# Designing a minibinder for a Haliotis L-selectin-like protein

The target is an L-selectin-like protein from Haliotis, possibly a single domain of it.

Target sequence: MGKRCIKVVTDPLNRNSARDHCKDYSADLITLENQAKIGEIRDFMVANGHGSGNERYWTGASQINGGWLWMNNGMTFSSTSDIWCNGEPSDITEECAAIASPTFPCIFDVVCSGTYKFVCEIQF

Starting binder: NPPESFQPIPRDGGRPVSAHQALDDAIEALERRGTASEALLERLRAARAVPDEDEAERRFIEALNLPQ

A model of the two together, with the target as the first chain:
Amino acid sequence: MGKRCIKVVTDPLNRNSARDHCKDYSADLITLENQAKIGEIRDFMVANGHGSGNERYWTGASQINGGWLWMNNGMTFSSTSDIWCNGEPSDITEECAAIASPTFPCIFDVVCSGTYKFVCEIQF
Amino acid sequence: NPPESFQPIPRDGGRPVSAHQALDDAIEALERRGTASEALLERLRAARAVPDEDEAERRFIEALNLPQ
């Protein structure tokens, strides 16, 4: 049994720079494997004062060879997964994904060069 | 913005554990995954060696919040 540790970083960076920040702490960008984890992340973010604005947060999702995976662990997930916001993914050329809102943390596809806040995670 | 730091979150269905047990579990998991720097592992092992549980916990959290 182990715990996960989360850091919410509010200084916006592009996806790769955000990942580099997490890697400096032996962490990686957050992965959202299932609804139970999404609920834990929502509760943490809301309890810590996030979600009072229209703020978006990078995840560790990446589109590679036409499929989606979590960079931290290499696990793939479907473009029809229930973790996507309604109507997402919407643009095959967008190879990164971000949390749409802390209070409703579905993900959407986006260009990787944008700048967003982000969530680092240490998994045990 | 307030200081940002790694914070533990409870896993759904997780049970409370002592700081020493949490350190044992973390070191084992990070060694298995191969995702932690040697510097982090050294800090966690040092924290684990502290006999006082409250001090060990404080050093655990401190270790997670130092860059490599």

All structures and binding changes here are computational predictions, not measurements.

## The binder's N-terminal loop and its helices

Binder S5 grazes target I6 and K7, while binder F6 nestles among target C5, I6, K7, Y25, A27, C120 and I122. Would an S5L/F6K candidate lose grip?

Result: Yes, its predicted grip loosens, and it is dropped. No reliable pose emerges. Putting a charge into a largely hydrophobic patch is the likely problem, though the substitutions are not tested separately.

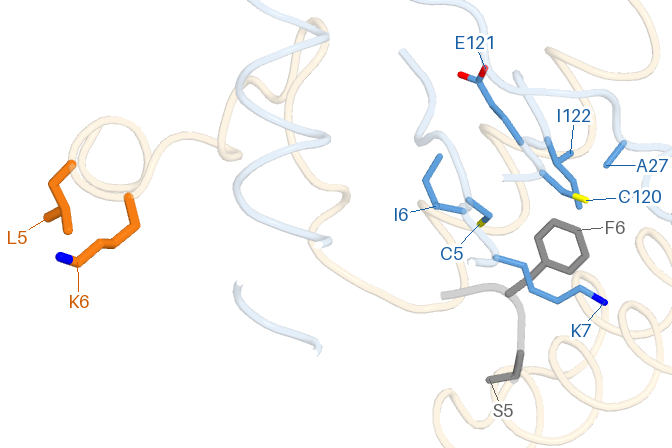
S5L/F6K is overlaid on the earlier pose near target C5, I6 and I122, with old side chains gray, new ones orange and target residues blue. The close-ups each come from a single predicted structure, whose polar contacts are dashed; a bond that most other predictions lack is treated as absent in the text.

Binder S5 sits at the fringe of the interface. Relative to the starting design, is S5R a tighter or a looser binder?

Result: Tighter in the model, making it the best design so far. Arginine still only grazes target I6 and K7, so the benefit may be indirect. The pose shifts: binder R11 gains hydrogen bonds to target G2 and Q123, and binder V17 meets target F124 as binder A26, A29 and L30 leave it.

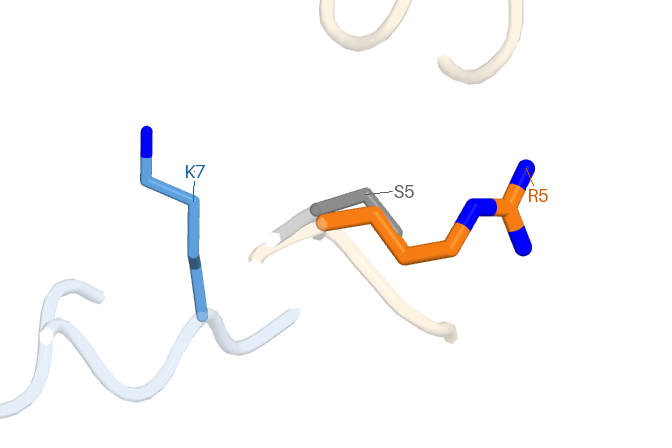
S5R is shown beside target K7.

Binder E4 touches target V9 and hydrogen-bonds to target T10; binder A22, in helix 1, rests on target F124. Would E4Y/A22V be an upgrade?

Result: No, a large predicted downgrade. Tyrosine loses the bond to target T10's backbone, valine leaves target F124, and binder R11 loses its new bonds as the pose shifts. Either substitution could be responsible.

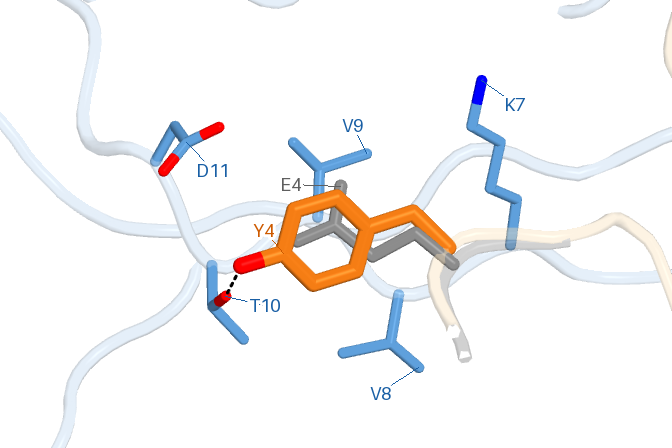
E4Y is shown with target K7 through D11.

Binder S37, in a loop between helices, now has no stable target contact. In what direction, if any, would S37T move binding?

Result: Predicted binding stays about level, so serine remains. Threonine finds no stable partner either, which probably makes its extra methyl group unimportant.

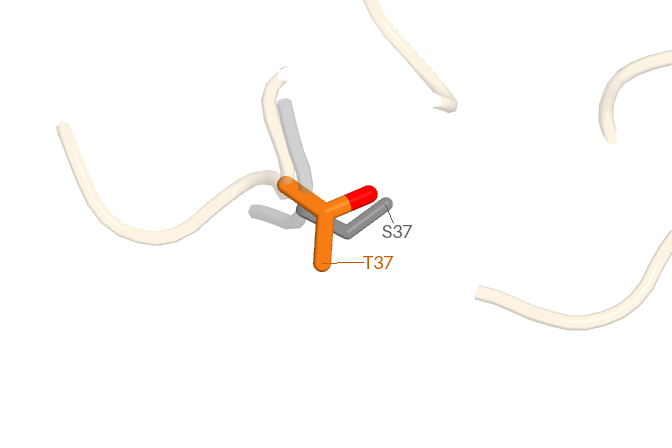
S37T is shown with no target residue close enough to draw.

Binder P2 brushes target N48, and binder R5 brushes target I6 and K7. Can P2H/R5Y be regarded as beneficial?

Result: No, it is predicted to be strongly detrimental. Histidine makes no lasting contact and tyrosine remains peripheral. Elsewhere, losses include binder R11's bond to target Q123, but the local contacts do not explain so large a drop.

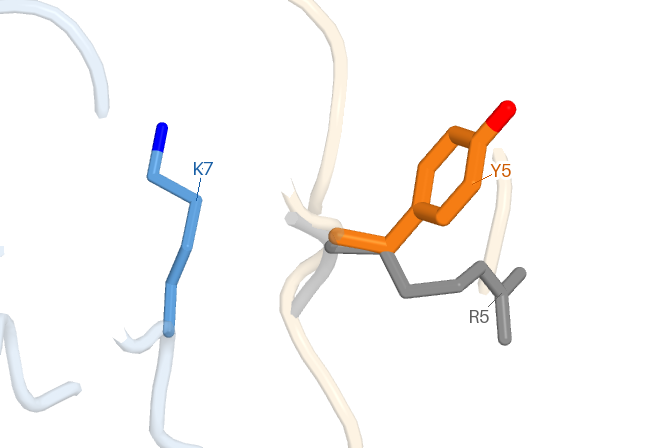
R5Y is shown beside target K7.

Binder E57, in helix 3, lies against target F124 and forms a salt bridge with target K3. Would an E57S candidate lose grip?

Result: No, its modelled grip is about the same, and glutamate stays. Serine loses both contacts, but the pose shifts and binder A26 reaches target F124. Such repacking may offset a lost salt bridge.

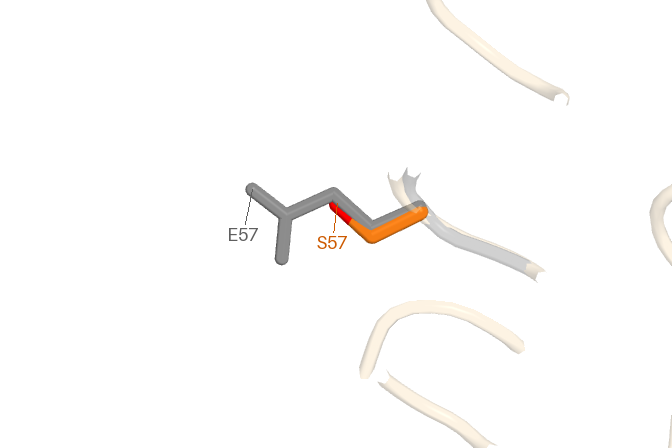
E57S is shown with the old binder overlaid on the new pose and no target residue within drawing range.

Binder I9 pairs backbones with target R4 and packs against target R4, I6 and F44; binder L40, in helix 2, touches target Y25. Is I9N/L40V tighter or looser than the best design so far?

Result: Far looser, by prediction. Asparagine keeps the backbone bond but, of those partners, packs only against target F44, while valine leaves target Y25. Lost hydrophobic packing at either position could explain this.

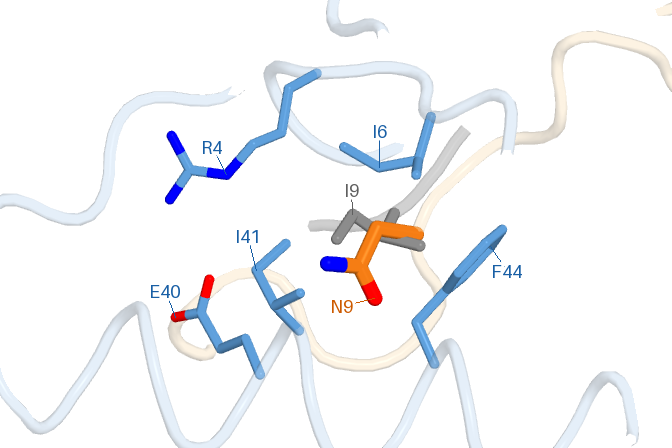
I9N is shown among target R4, I6, E40, I41 and F44.

Binder P3 has no stable partner, and binder P10 only skims target M1, G2 and E40. Would swapping in P3R/P10E be an upgrade?

Result: Yes, a predicted upgrade, and both are carried forward. Arginine lightly contacts target V8 and N48 through H50, while glutamate lies against target M1 and K3. Attraction to that lysine or a less constrained backbone may help; neither substitution can take sole credit.

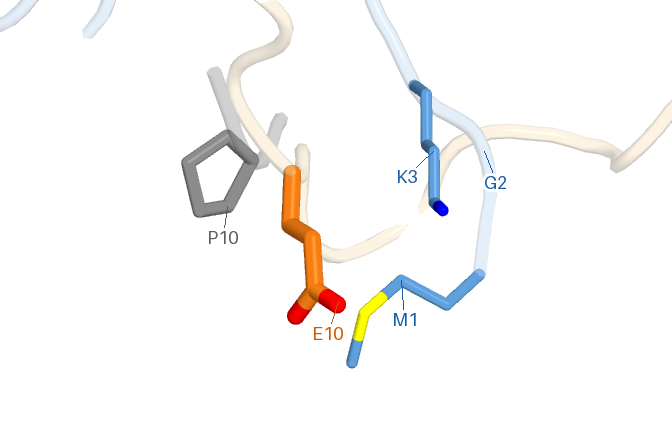
P10E is shown with target M1, G2 and K3.

## Around the target's C-terminal strand

Binder V17, a loop residue, leans on target F124. Which way, if any, would V17A move binding?

Result: Computed binding essentially stays put, and valine is retained. Alanine still reaches target F124, suggesting that a small side chain suffices.

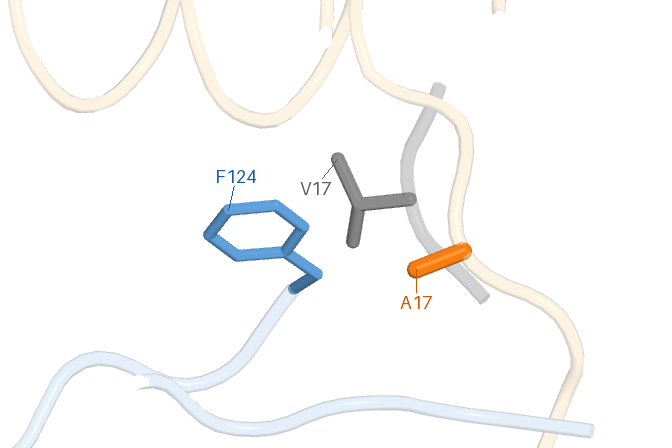
V17A is shown beside target F124.

Binder R3 skims target V8 and N48 through H50; binder L64, in helix 3, presses on target Y25 and I122. Is R3P/L64A beneficial?

Result: No, it is highly detrimental in the model. Proline has no lasting contact, alanine only grazes target C5, Y25 and I122, and the pose shifts. Losing leucine's bulk plausibly matters, but the restored proline may contribute too.

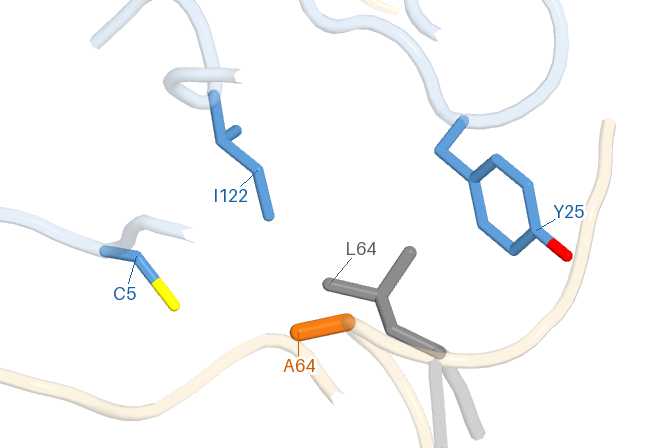
L64A is shown with target C5, Y25 and I122.

## Along the target's N-terminal strand and its neighbours

Binder E4 hydrogen-bonds to target T10, including its backbone. Would an E4D candidate lose grip?

Result: No, its predicted grip tightens, and it becomes the best design so far. Aspartate keeps those bonds and packs along target K7 through T10, while binder N1 gains hydrogen bonds to target T10 and D11. The shorter side chain seems to draw the loop closer, despite the like charge of target D11.

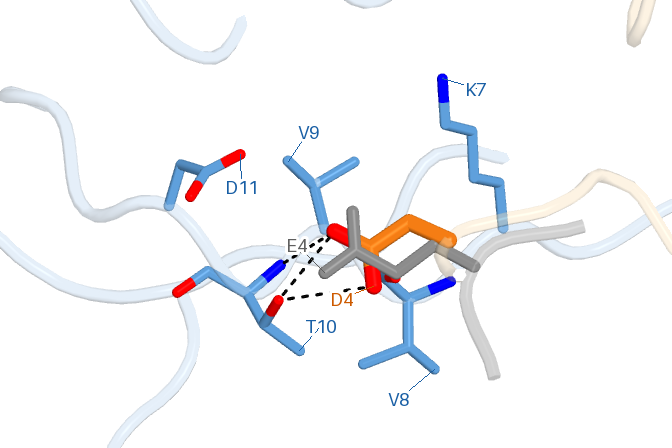
E4D is shown with target K7 through D11.

Binder E10 rests against target K3, while binder A26, in helix 1, scarcely reaches target S26. Does E10L/A26L bind more tightly or more loosely?

Result: More tightly, by prediction, so both are kept. The pose shifts: binder L10 has no stable contact, binder L26 packs against target F124, and binder D12 meets target K3. Leucine against an aromatic ring is a plausible source of the gain, though no candidate isolates it.

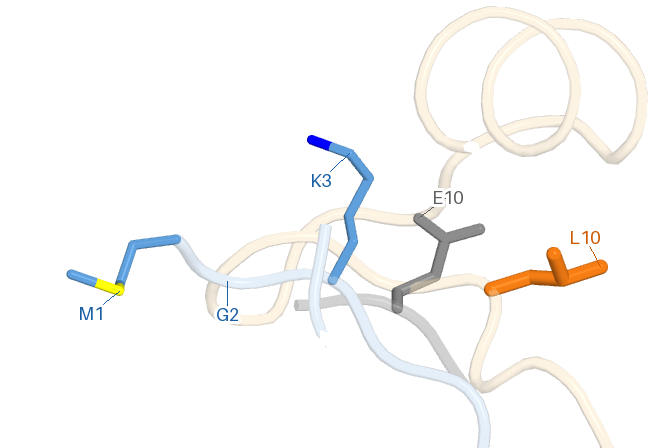
E10L is shown with target M1, G2 and K3.

Binder D4 packs along target V8 through T10 and hydrogen-bonds to that threonine, near the acidic target D11. Would D4K be an upgrade?

Result: No, a large computed downgrade. Lysine merely brushes target K7 and T10, and the hydrogen bonds from binder positions 1 and 4 vanish. Close fit apparently matters more here than complementing a nearby charge.

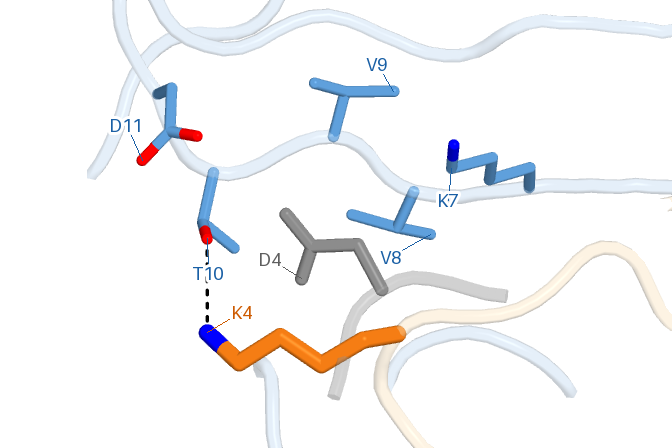
D4K is shown with target K7 through D11.

Binder F6 occupies the patch that includes target C5, Y25 and I122. In what direction, if any, would F6W move binding?

Result: Predicted binding hardly moves, so phenylalanine stays. Tryptophan keeps the same partners and adds target E121, while contacts elsewhere are both gained and lost. The patch seems to accept a larger ring without rewarding it.

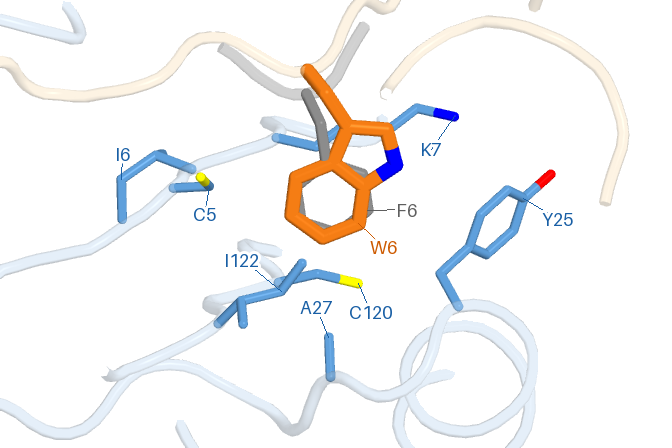
F6W is shown among target C5, I6, K7, Y25, A27, C120 and I122.

Return to binder D4, lying along target V8, V9 and T10. In the present design, can D4E be considered beneficial?

Result: No, it is predicted to be detrimental. Glutamate still hydrogen-bonds to target T10 but loses its backbone and the packing on target V8 and V9. Binder N1 loses its bonds too. With charge unchanged, length is the likely cause.

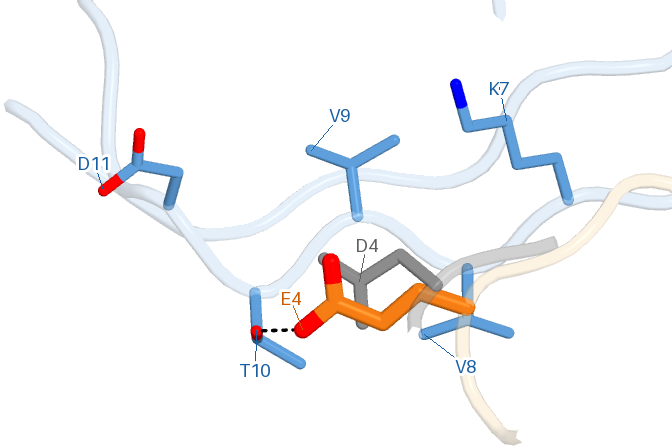
D4E is shown with target K7 through D11.

Binder N1 hydrogen-bonds to target T10 and, through its own backbone, to target D11. Would an N1L candidate lose grip?

Result: Yes, its modelled grip loosens greatly. Leucine only skims both residues. It resembles asparagine in size, but its side chain cannot hydrogen-bond, which probably unfastens the end of the chain.

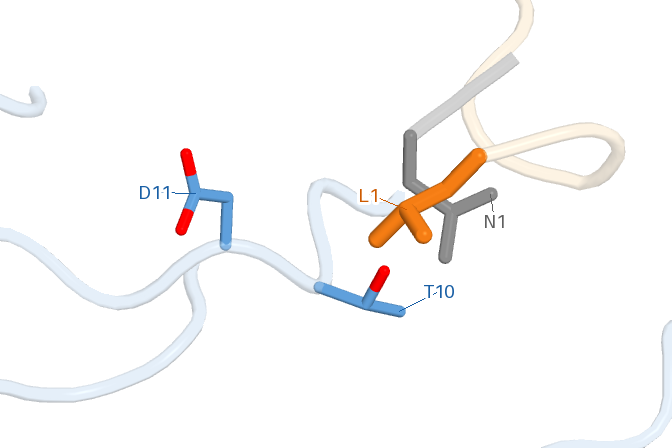
N1L is shown beside target T10 and D11.

Binder D4 holds both the side chain and the backbone of target T10. Is D4Y tighter or looser than the best design so far?

Result: Looser in the prediction. Tyrosine packs only against target T10, without hydrogen bonds, and binder N1 again lets go. The ring appears too bulky for the close approach that aspartate allows.

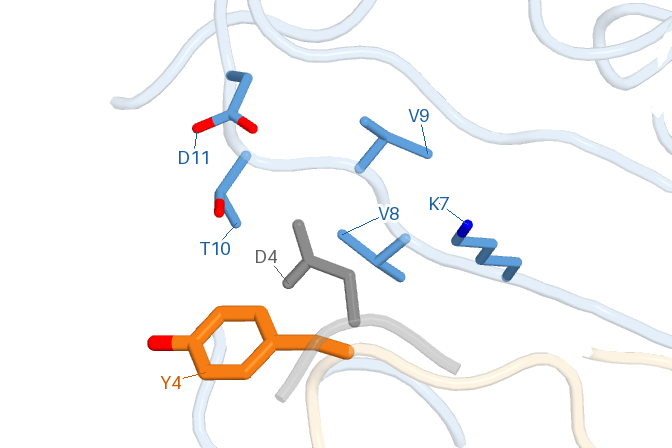
D4Y is shown with target K7 through D11.

## The whole interface

The best design overall carries P3R/E4D/S5R/P10L/A26L. It is predicted to bind far better than the start, with a confidently modelled interface.

Final binder: NPRDRFQPILRDGGRPVSAHQALDDLIEALERRGTASEALLERLRAARAVPDEDEAERRFIEALNLPQ

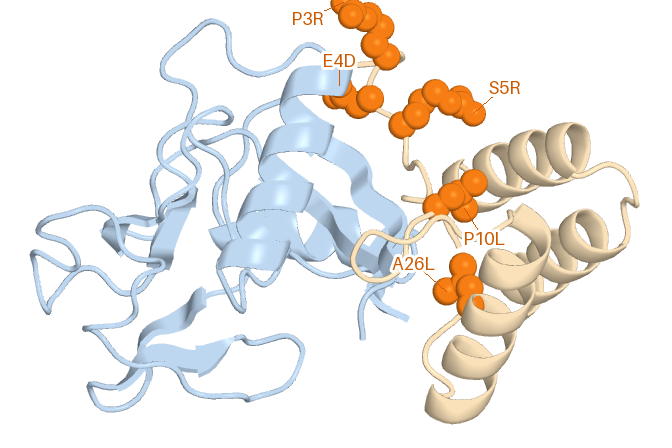
The final complex shows the target in pale blue, the binder in pale orange and the side chains that differ from the start as orange spheres.

What does this target want? The predictions favor an extended binder loop whose Q7 and I9 pair backbones with target I6 and R4. Short hydrogen-bonding side chains, binder N1 and D4, fasten that loop at target T10. An aromatic ring at binder position 6 covers the patch around target C5, Y25 and I122, and arginine is preferred to serine at position 5 despite little direct contact.

Paired substitutions suggest, less firmly, keeping binder R3 and substantial hydrophobic side chains at binder positions 9, 26 and 64, which face target F44, F124 and C5 respectively. Binder positions 17, 37 and 57 tolerate the substitutions tried.

The predictions argue against leucine at binder position 1, longer side chains at position 4 whatever their charge, and probably polar or undersized replacements for the hydrophobic anchors.